Scientist: Which surface does this 82-residue minibinder cover? Its target is a glycosyltransferase family 2 protein from Campylobacter coli, possibly just one domain.

Target: MEIKYDVSIIVPVYNRENLIKPCIDSINAQTLDKSRWEVIFVDDASTDGSVEVIEKLINENINYRIIKREIPSGNASAPRNEGIKASLGKYVFFFGLR

Starting binder: ETKEEALEDFKRIVKSMEGLGSAGTFEVESLEVYEEDGEIRILLIAYYESGYDLEDLSKEEQEKYAKEFQDAVFKLIEEALQ

Computed backbone of the complex, before any changes:
């Protein structure tokens, strides 16, 4: 796999529709050169509006992907590993909310 | 760059996270330097710990928590891009 970005940000998502909006607003507000970073959302089979909020609000100029899992994993390891595997950044930052 | 140089740059970046956030604490679970397809890659696995169950936070507290989280993430990106 060829490295395309300096940084990949992996964001796990599970039933976080209220928390994800402020996160998207902050991502949208960033002025860093957008060609240098990507965001990978990994949805662990959310049952609320989390994915819809991401899709509705994320700026189209941001390099992002949404990976939707069909079955919740019950832990953070599987969504994390899927995000890392999909990433094309030299730096891979996984940030979980706990 | 060498693996050693990449690791030192990354330690500097992780150190810049110290003292960030008032709603919680950044905790590094793992930091790895590895090689994939001839490229050196750096993996950070970190969590922003609120010290509370997120469902117990007020909406106002959740918004502050989310903002501080994202601000710190982008601070790390800025450090990585320097």

Colleague: It covers a strand edge and the neighbouring hydrophobic face. The binder's second strand pairs with the target backbone from K90 to R98, while its second helix lies across target I9, I27, F93 and F95. Binder glutamates form salt bridges with target R80 and R98. All structures and binding outcomes here are predicted rather than measured.

Scientist: The starting design is our incumbent, the one to beat. What do L76→Y and E78→K do in round one?

Colleague: They make it less likely to bind, by the model. In the second helix, L76 rests against target F93 and F95, whereas tyrosine finds no stable partner. K78 gives up the glutamate's contact with target L32. Lost packing is a plausible cause.

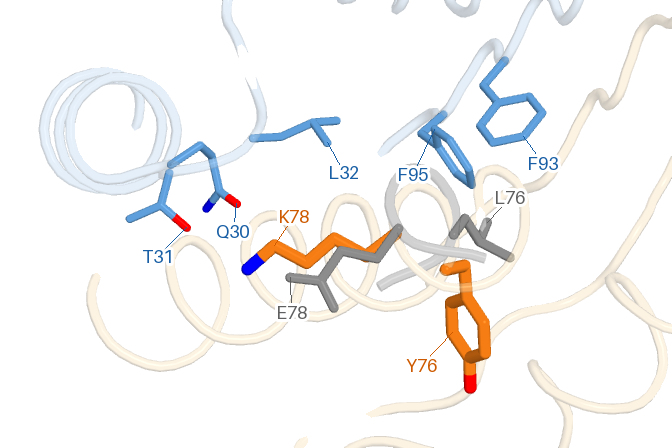
L76→Y and E78→K near target L32, F93 and F95, with old side chains gray, new ones orange and target residues blue. Only one of the repeated predictions is pictured each time, with dashes for its possible hydrogen bonds; a bond that most other predictions lack is treated as absent in the text.

Scientist: What about Y47→M with Q70→L?

Colleague: Binding becomes far less likely in the prediction. Strand residue M47 keeps the tyrosine's partners, and helix residue L70 adds target F95. However, binder L44 and A46 lose that same ring, suggesting that the strand's packing is disturbed.

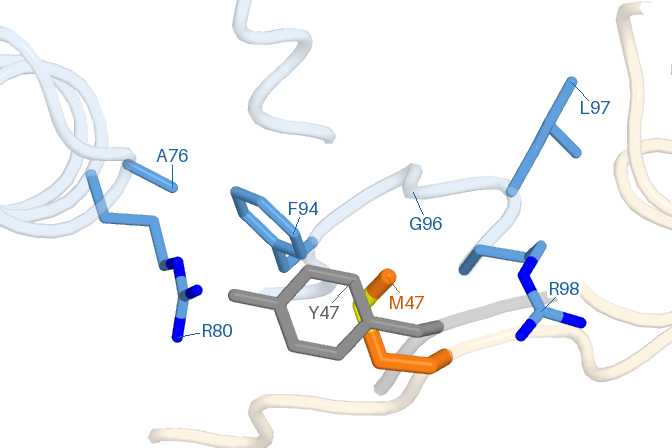
Y47→M beside target F94, G96 and R98.

Scientist: And Q70→L alongside E27→Q, E49→V and L76→G?

Colleague: The model rates that less likely to bind. Removing the two binder glutamates removes both salt bridges to target R98, and G76 has no side chain to cover target F93 and F95. L70 keeps the glutamine's neighbours, so the other edits look more suspect.

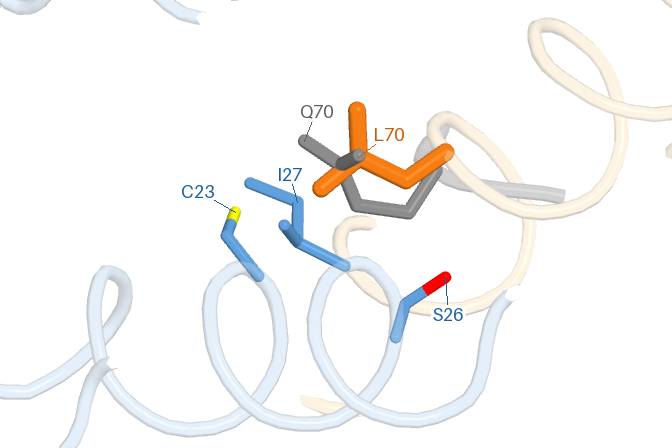
Q70→L beside target C23, S26 and I27.

Scientist: Round four combines E29→K, L44→V, I45→Q and E78→S. How does it fare?

Colleague: It is less likely to bind, by the model. Reversing the charge at binder position 29 breaks the salt bridge to target R80, although Q45 gains a hydrogen bond there. The shorter V44 loses target F95 and a backbone hydrogen bond to target F94, probably weakening the strand pairing. S78 only grazes target L32.

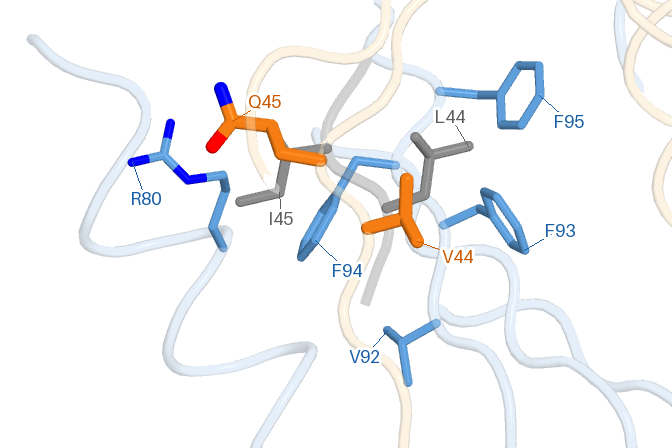
L44→V and I45→Q near target R80, F94 and F95.

Scientist: What happens with R41→V and A80→M?

Colleague: Predicted binding is less likely. Binder R41, on the pairing strand, lies against target I3 and hydrogen-bonds to target S87 and G89. Valine's side chain cannot make those bonds, and the contact M80 adds with target F93 apparently does not compensate.

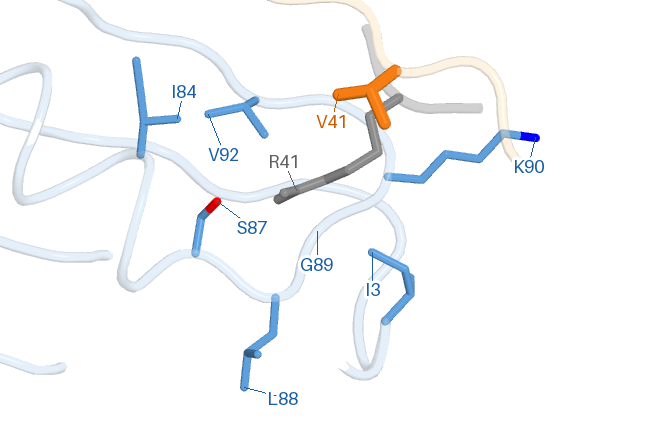
R41→V near target I3, S87 and G89.

Scientist: How about A66→I and L76→F in the second helix?

Colleague: That pair is modelled as less likely to bind. I66 reaches beyond target P22 to L19 and C23, but binder Q70 loses target C23, and F76 keeps target F93 while losing F95. The larger side chains may shift how the helix sits.

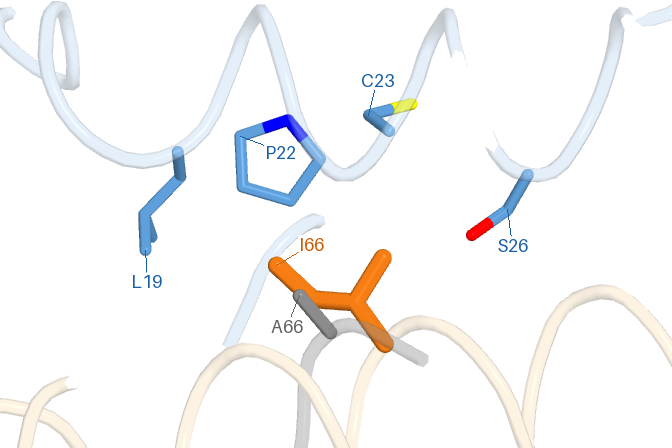
A66→I beside target L19, P22 and C23.

Scientist: What comes of F10→I and F74→L?

Colleague: This design is more likely to bind, by the model, and becomes the incumbent. In the first helix, I10 retains target Y91 and F93. In the second, L74 keeps target Q30 but loses I9, I27 and W37. These contacts do not explain the gain.

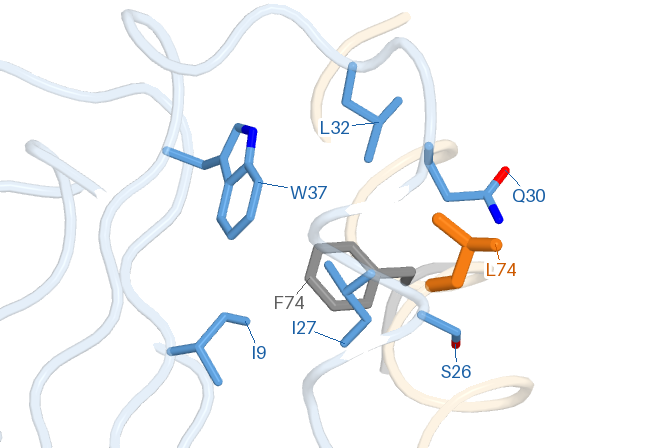
F74→L near target I9, I27, Q30 and W37.

Scientist: On that background, what do Q70→M and A72→L do?

Colleague: They make predicted binding more likely, and both carry forward. M70 trades the glutamine's hydrogen bond to target S26 for packing that spans target C23, S26 and I27. Flexible, nonpolar methionine may fit that helix face well. Binder position 72 has no lasting target contact before or after, but its contribution cannot be excluded.

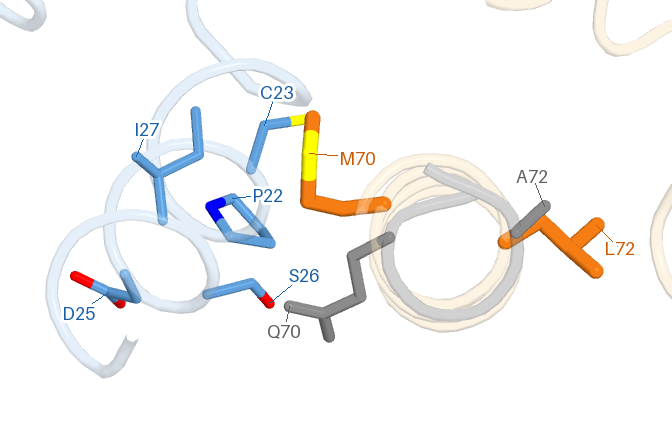
Q70→M and A72→L with target C23, S26 and I27.

Scientist: Round nine has E27→F and A80→Y. What is the call?

Colleague: Far less likely to bind than the incumbent, the model says. Y80 exchanges target F93 for V7 and Y91, hydrogen-bonding to the latter. F27 forfeits the salt bridge to target R98, and binder L54 leaves target R16 and L19. The hold around that end of the target strand seems to loosen.

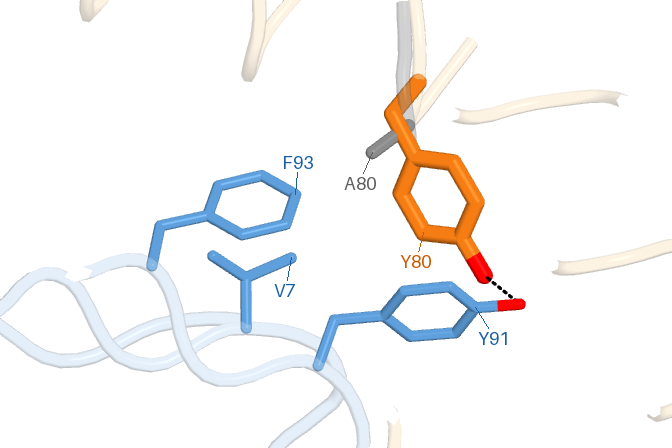
A80→Y near target V7, Y91 and F93.

Scientist: And E29→A, E36→K, L43→M and V73→I together?

Colleague: The computed chance of binding falls sharply. A29 cannot bridge to target R80, and M43 keeps target I84 but loses V92. K36 gains a hydrogen bond to the backbone of target K85, while I73 keeps the valine's partners. As in round four, the missing salt bridge may matter.

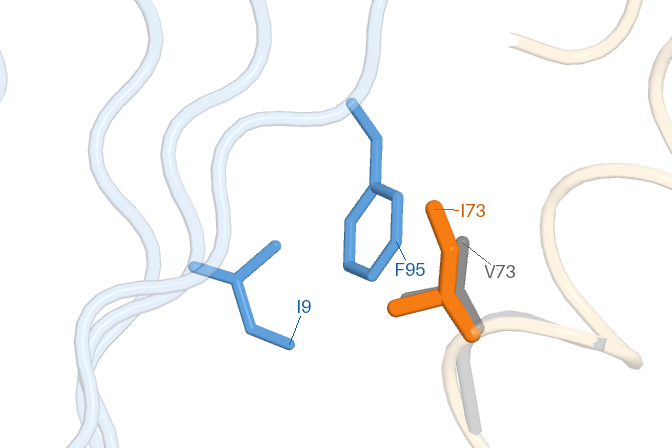
V73→I beside target I9 and F95.

Scientist: What follows from E39→I, R41→M, Y48→E and L54→D?

Colleague: The binder is far less likely to bind, by the model, and cannot be placed reliably, so its new contacts are unknown. In the incumbent, E39 and R41 hold target I3, Y48 pairs with the target backbone, and L54 touches target L19 and L97. Removing the arginine's hydrogen bonds and putting charge into that nonpolar contact could both hurt.

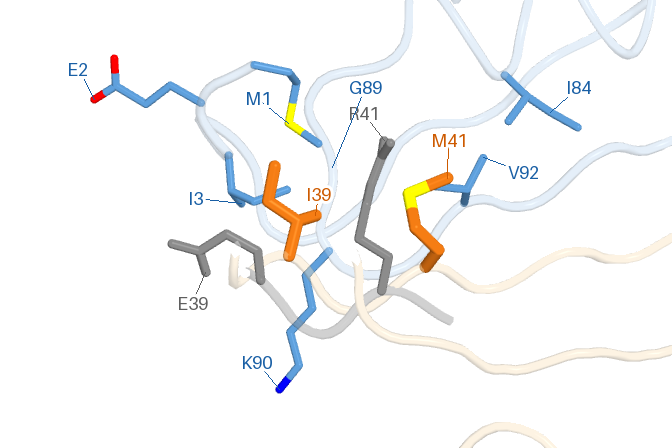
R41→M and E39→I laid onto the incumbent's pose, near target M1, I3 and G89.

Scientist: What about Y47→V and E49→Y on the pairing strand?

Colleague: Binding is predicted to be much less likely. Binder Y47 spans target F94, G96 and R98, whereas valine reaches only R98. Y49 still touches that arginine but has no charge, and binder E27 loses its salt bridge too. Both coverage and charge pairing appear to suffer.

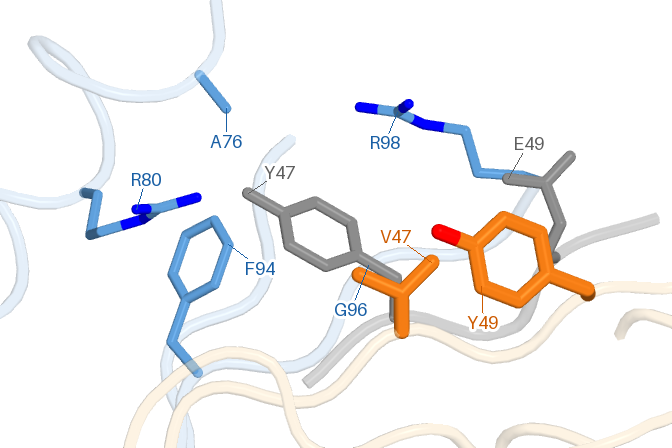
Y47→V and E49→Y near target F94, G96 and R98.

Scientist: How do E1→M and Y47→F compare with the incumbent?

Colleague: They leave it far less likely to bind, by the model. F47 keeps the tyrosine's partners, and binder M1 merely brushes target Y91. Yet the binder shifts, losing its salt bridge to target R80 and packing against target I3. The missing hydroxyl could matter, but so could the altered terminus.

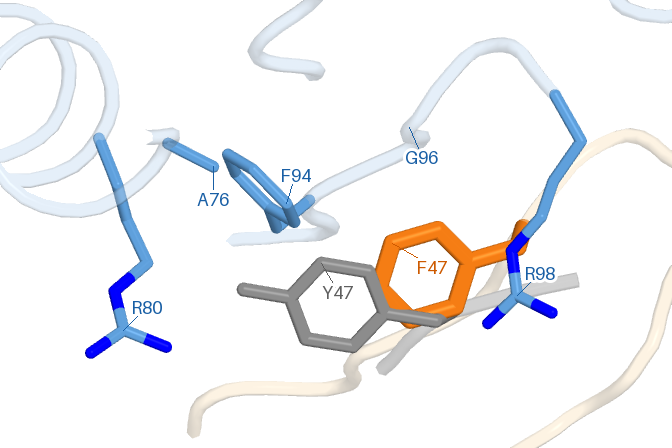
Y47→F near target R80, F94 and R98.

Scientist: And E36→R with E78→I?

Colleague: The model finds binding far less likely. Where the glutamate skims target M1, binder R36 hydrogen-bonds to the target backbone at K85 and S87. Binder position 78 stays peripheral. Binder E27 loses its bridge to target R98, but the contacts do not clearly explain so large a drop.

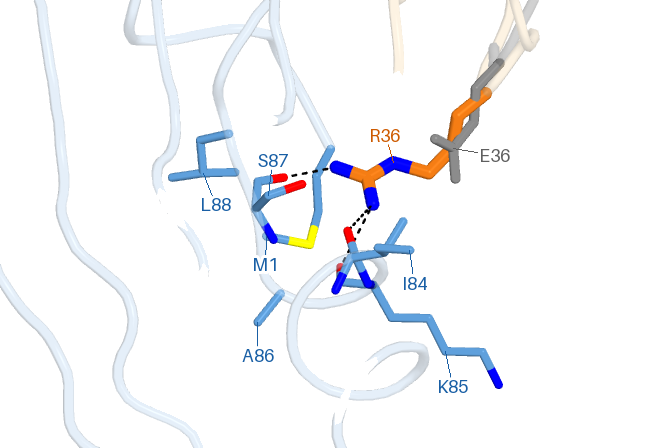
Binder E36→R near target M1, K85 and S87.

Scientist: Round fifteen brings I40→L, E49→D, E55→D and L74→F. What happens?

Colleague: The result is more likely to bind, by the model, and all four edits enter the incumbent. Restored F74 regains target I9 and I27, and loop residue D55 turns a glancing contact with target R16 into a salt bridge. L40 stays marginal. The gains may outweigh the loss of both salt bridges to target R98, though no edit can be credited alone.

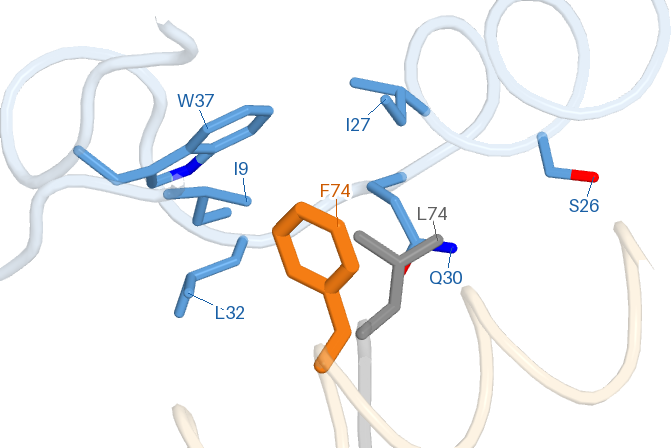
L74→F near target I9, I27, Q30 and W37.

Scientist: What do Y47→Q, Y48→Q, A66→W and K67→L do?

Colleague: They make binding far less likely in the model. Both glutamines disengage, removing packing against target F94 and backbone pairing with target G96 and R98. W66 extends from target P22 and C23 onto F95 and L97, possibly crowding out the binder strand. L67 remains at the fringe.

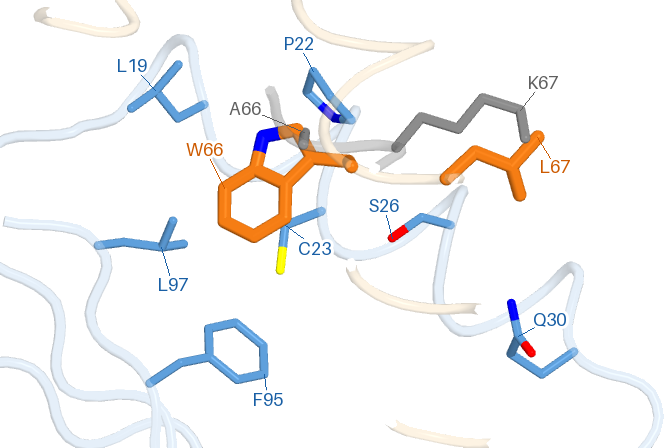
A66→W and K67→L near target P22, C23, F95 and L97.

Scientist: How about Y52→Q and L76→R?

Colleague: That design is far less likely to bind, by the model. Binder loop position 52 hardly meets target R98 either way, while R76 loses the leucine's contact with target F93. A charged side chain probably suits this aromatic patch poorly.

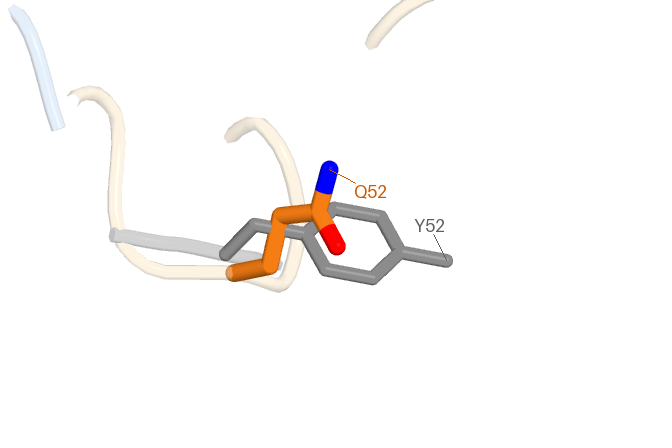
Y52→Q, with no target residue close enough to be drawn.

Scientist: And L44→Y with E78→L?

Colleague: Binding comes out less likely in the prediction. Y44 preserves the backbone pairing and contacts with target F93 and F95, and L78 still meets target L32. Contacts elsewhere are both gained and lost, offering no clear explanation.

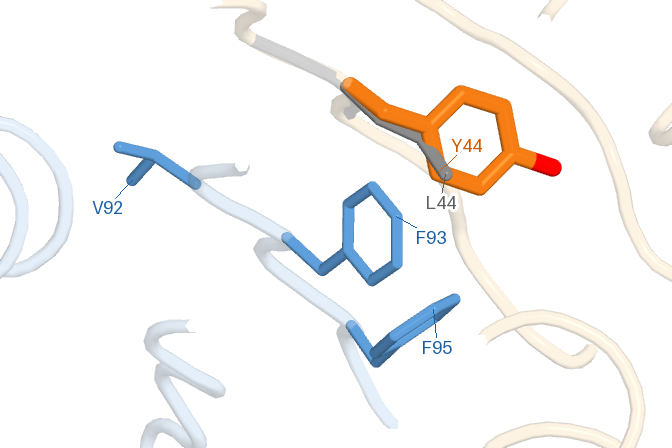
L44→Y beside target V92, F93 and F95.

Scientist: Which design is best overall?

Colleague: The incumbent from round fifteen, which is far more likely to bind than the start, by the model, and has a confidently predicted interface. It carries F10→I, I40→L, E49→D, E55→D, Q70→M and A72→L, with position 74 back to phenylalanine.

Final binder: ETKEEALEDIKRIVKSMEGLGSAGTFEVESLEVYEEDGELRILLIAYYDSGYDLDDLSKEEQEKYAKEFMDLVFKLIEEALQ

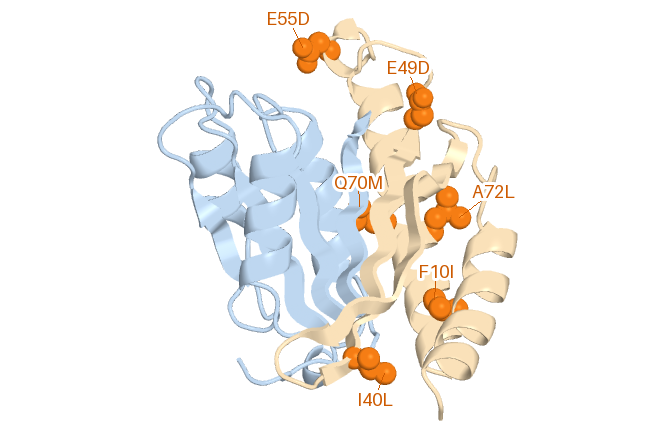
The final complex, with the target pale blue, the binder pale orange and side chains that differ from the start as orange spheres.

Scientist: So what does this target want from a binder?

Colleague: Every round combines edits, so single-position preferences are inferences. The predictions favor continuous backbone pairing along binder residues 42 to 50, with leucine at 44 against target F93 and F95, and tyrosine at 47 across target F94, G96 and R98. Around that strand, they favor binder R41 for hydrogen bonds, L54 for loop packing, and acids at 29 and 55 facing target R80 and R16. Salt bridges to target R98 appear dispensable when other contacts improve.

On the binder's second helix, they favor small A66, flexible M70, aromatic F69 and F74, and aliphatic V73, L76 and I77 over the hydrophobic face. They argue against bulk at binder positions 44, 66 and 80, and against replacing E29, R41, Y47 or L76, even when the resulting design picks up new contacts.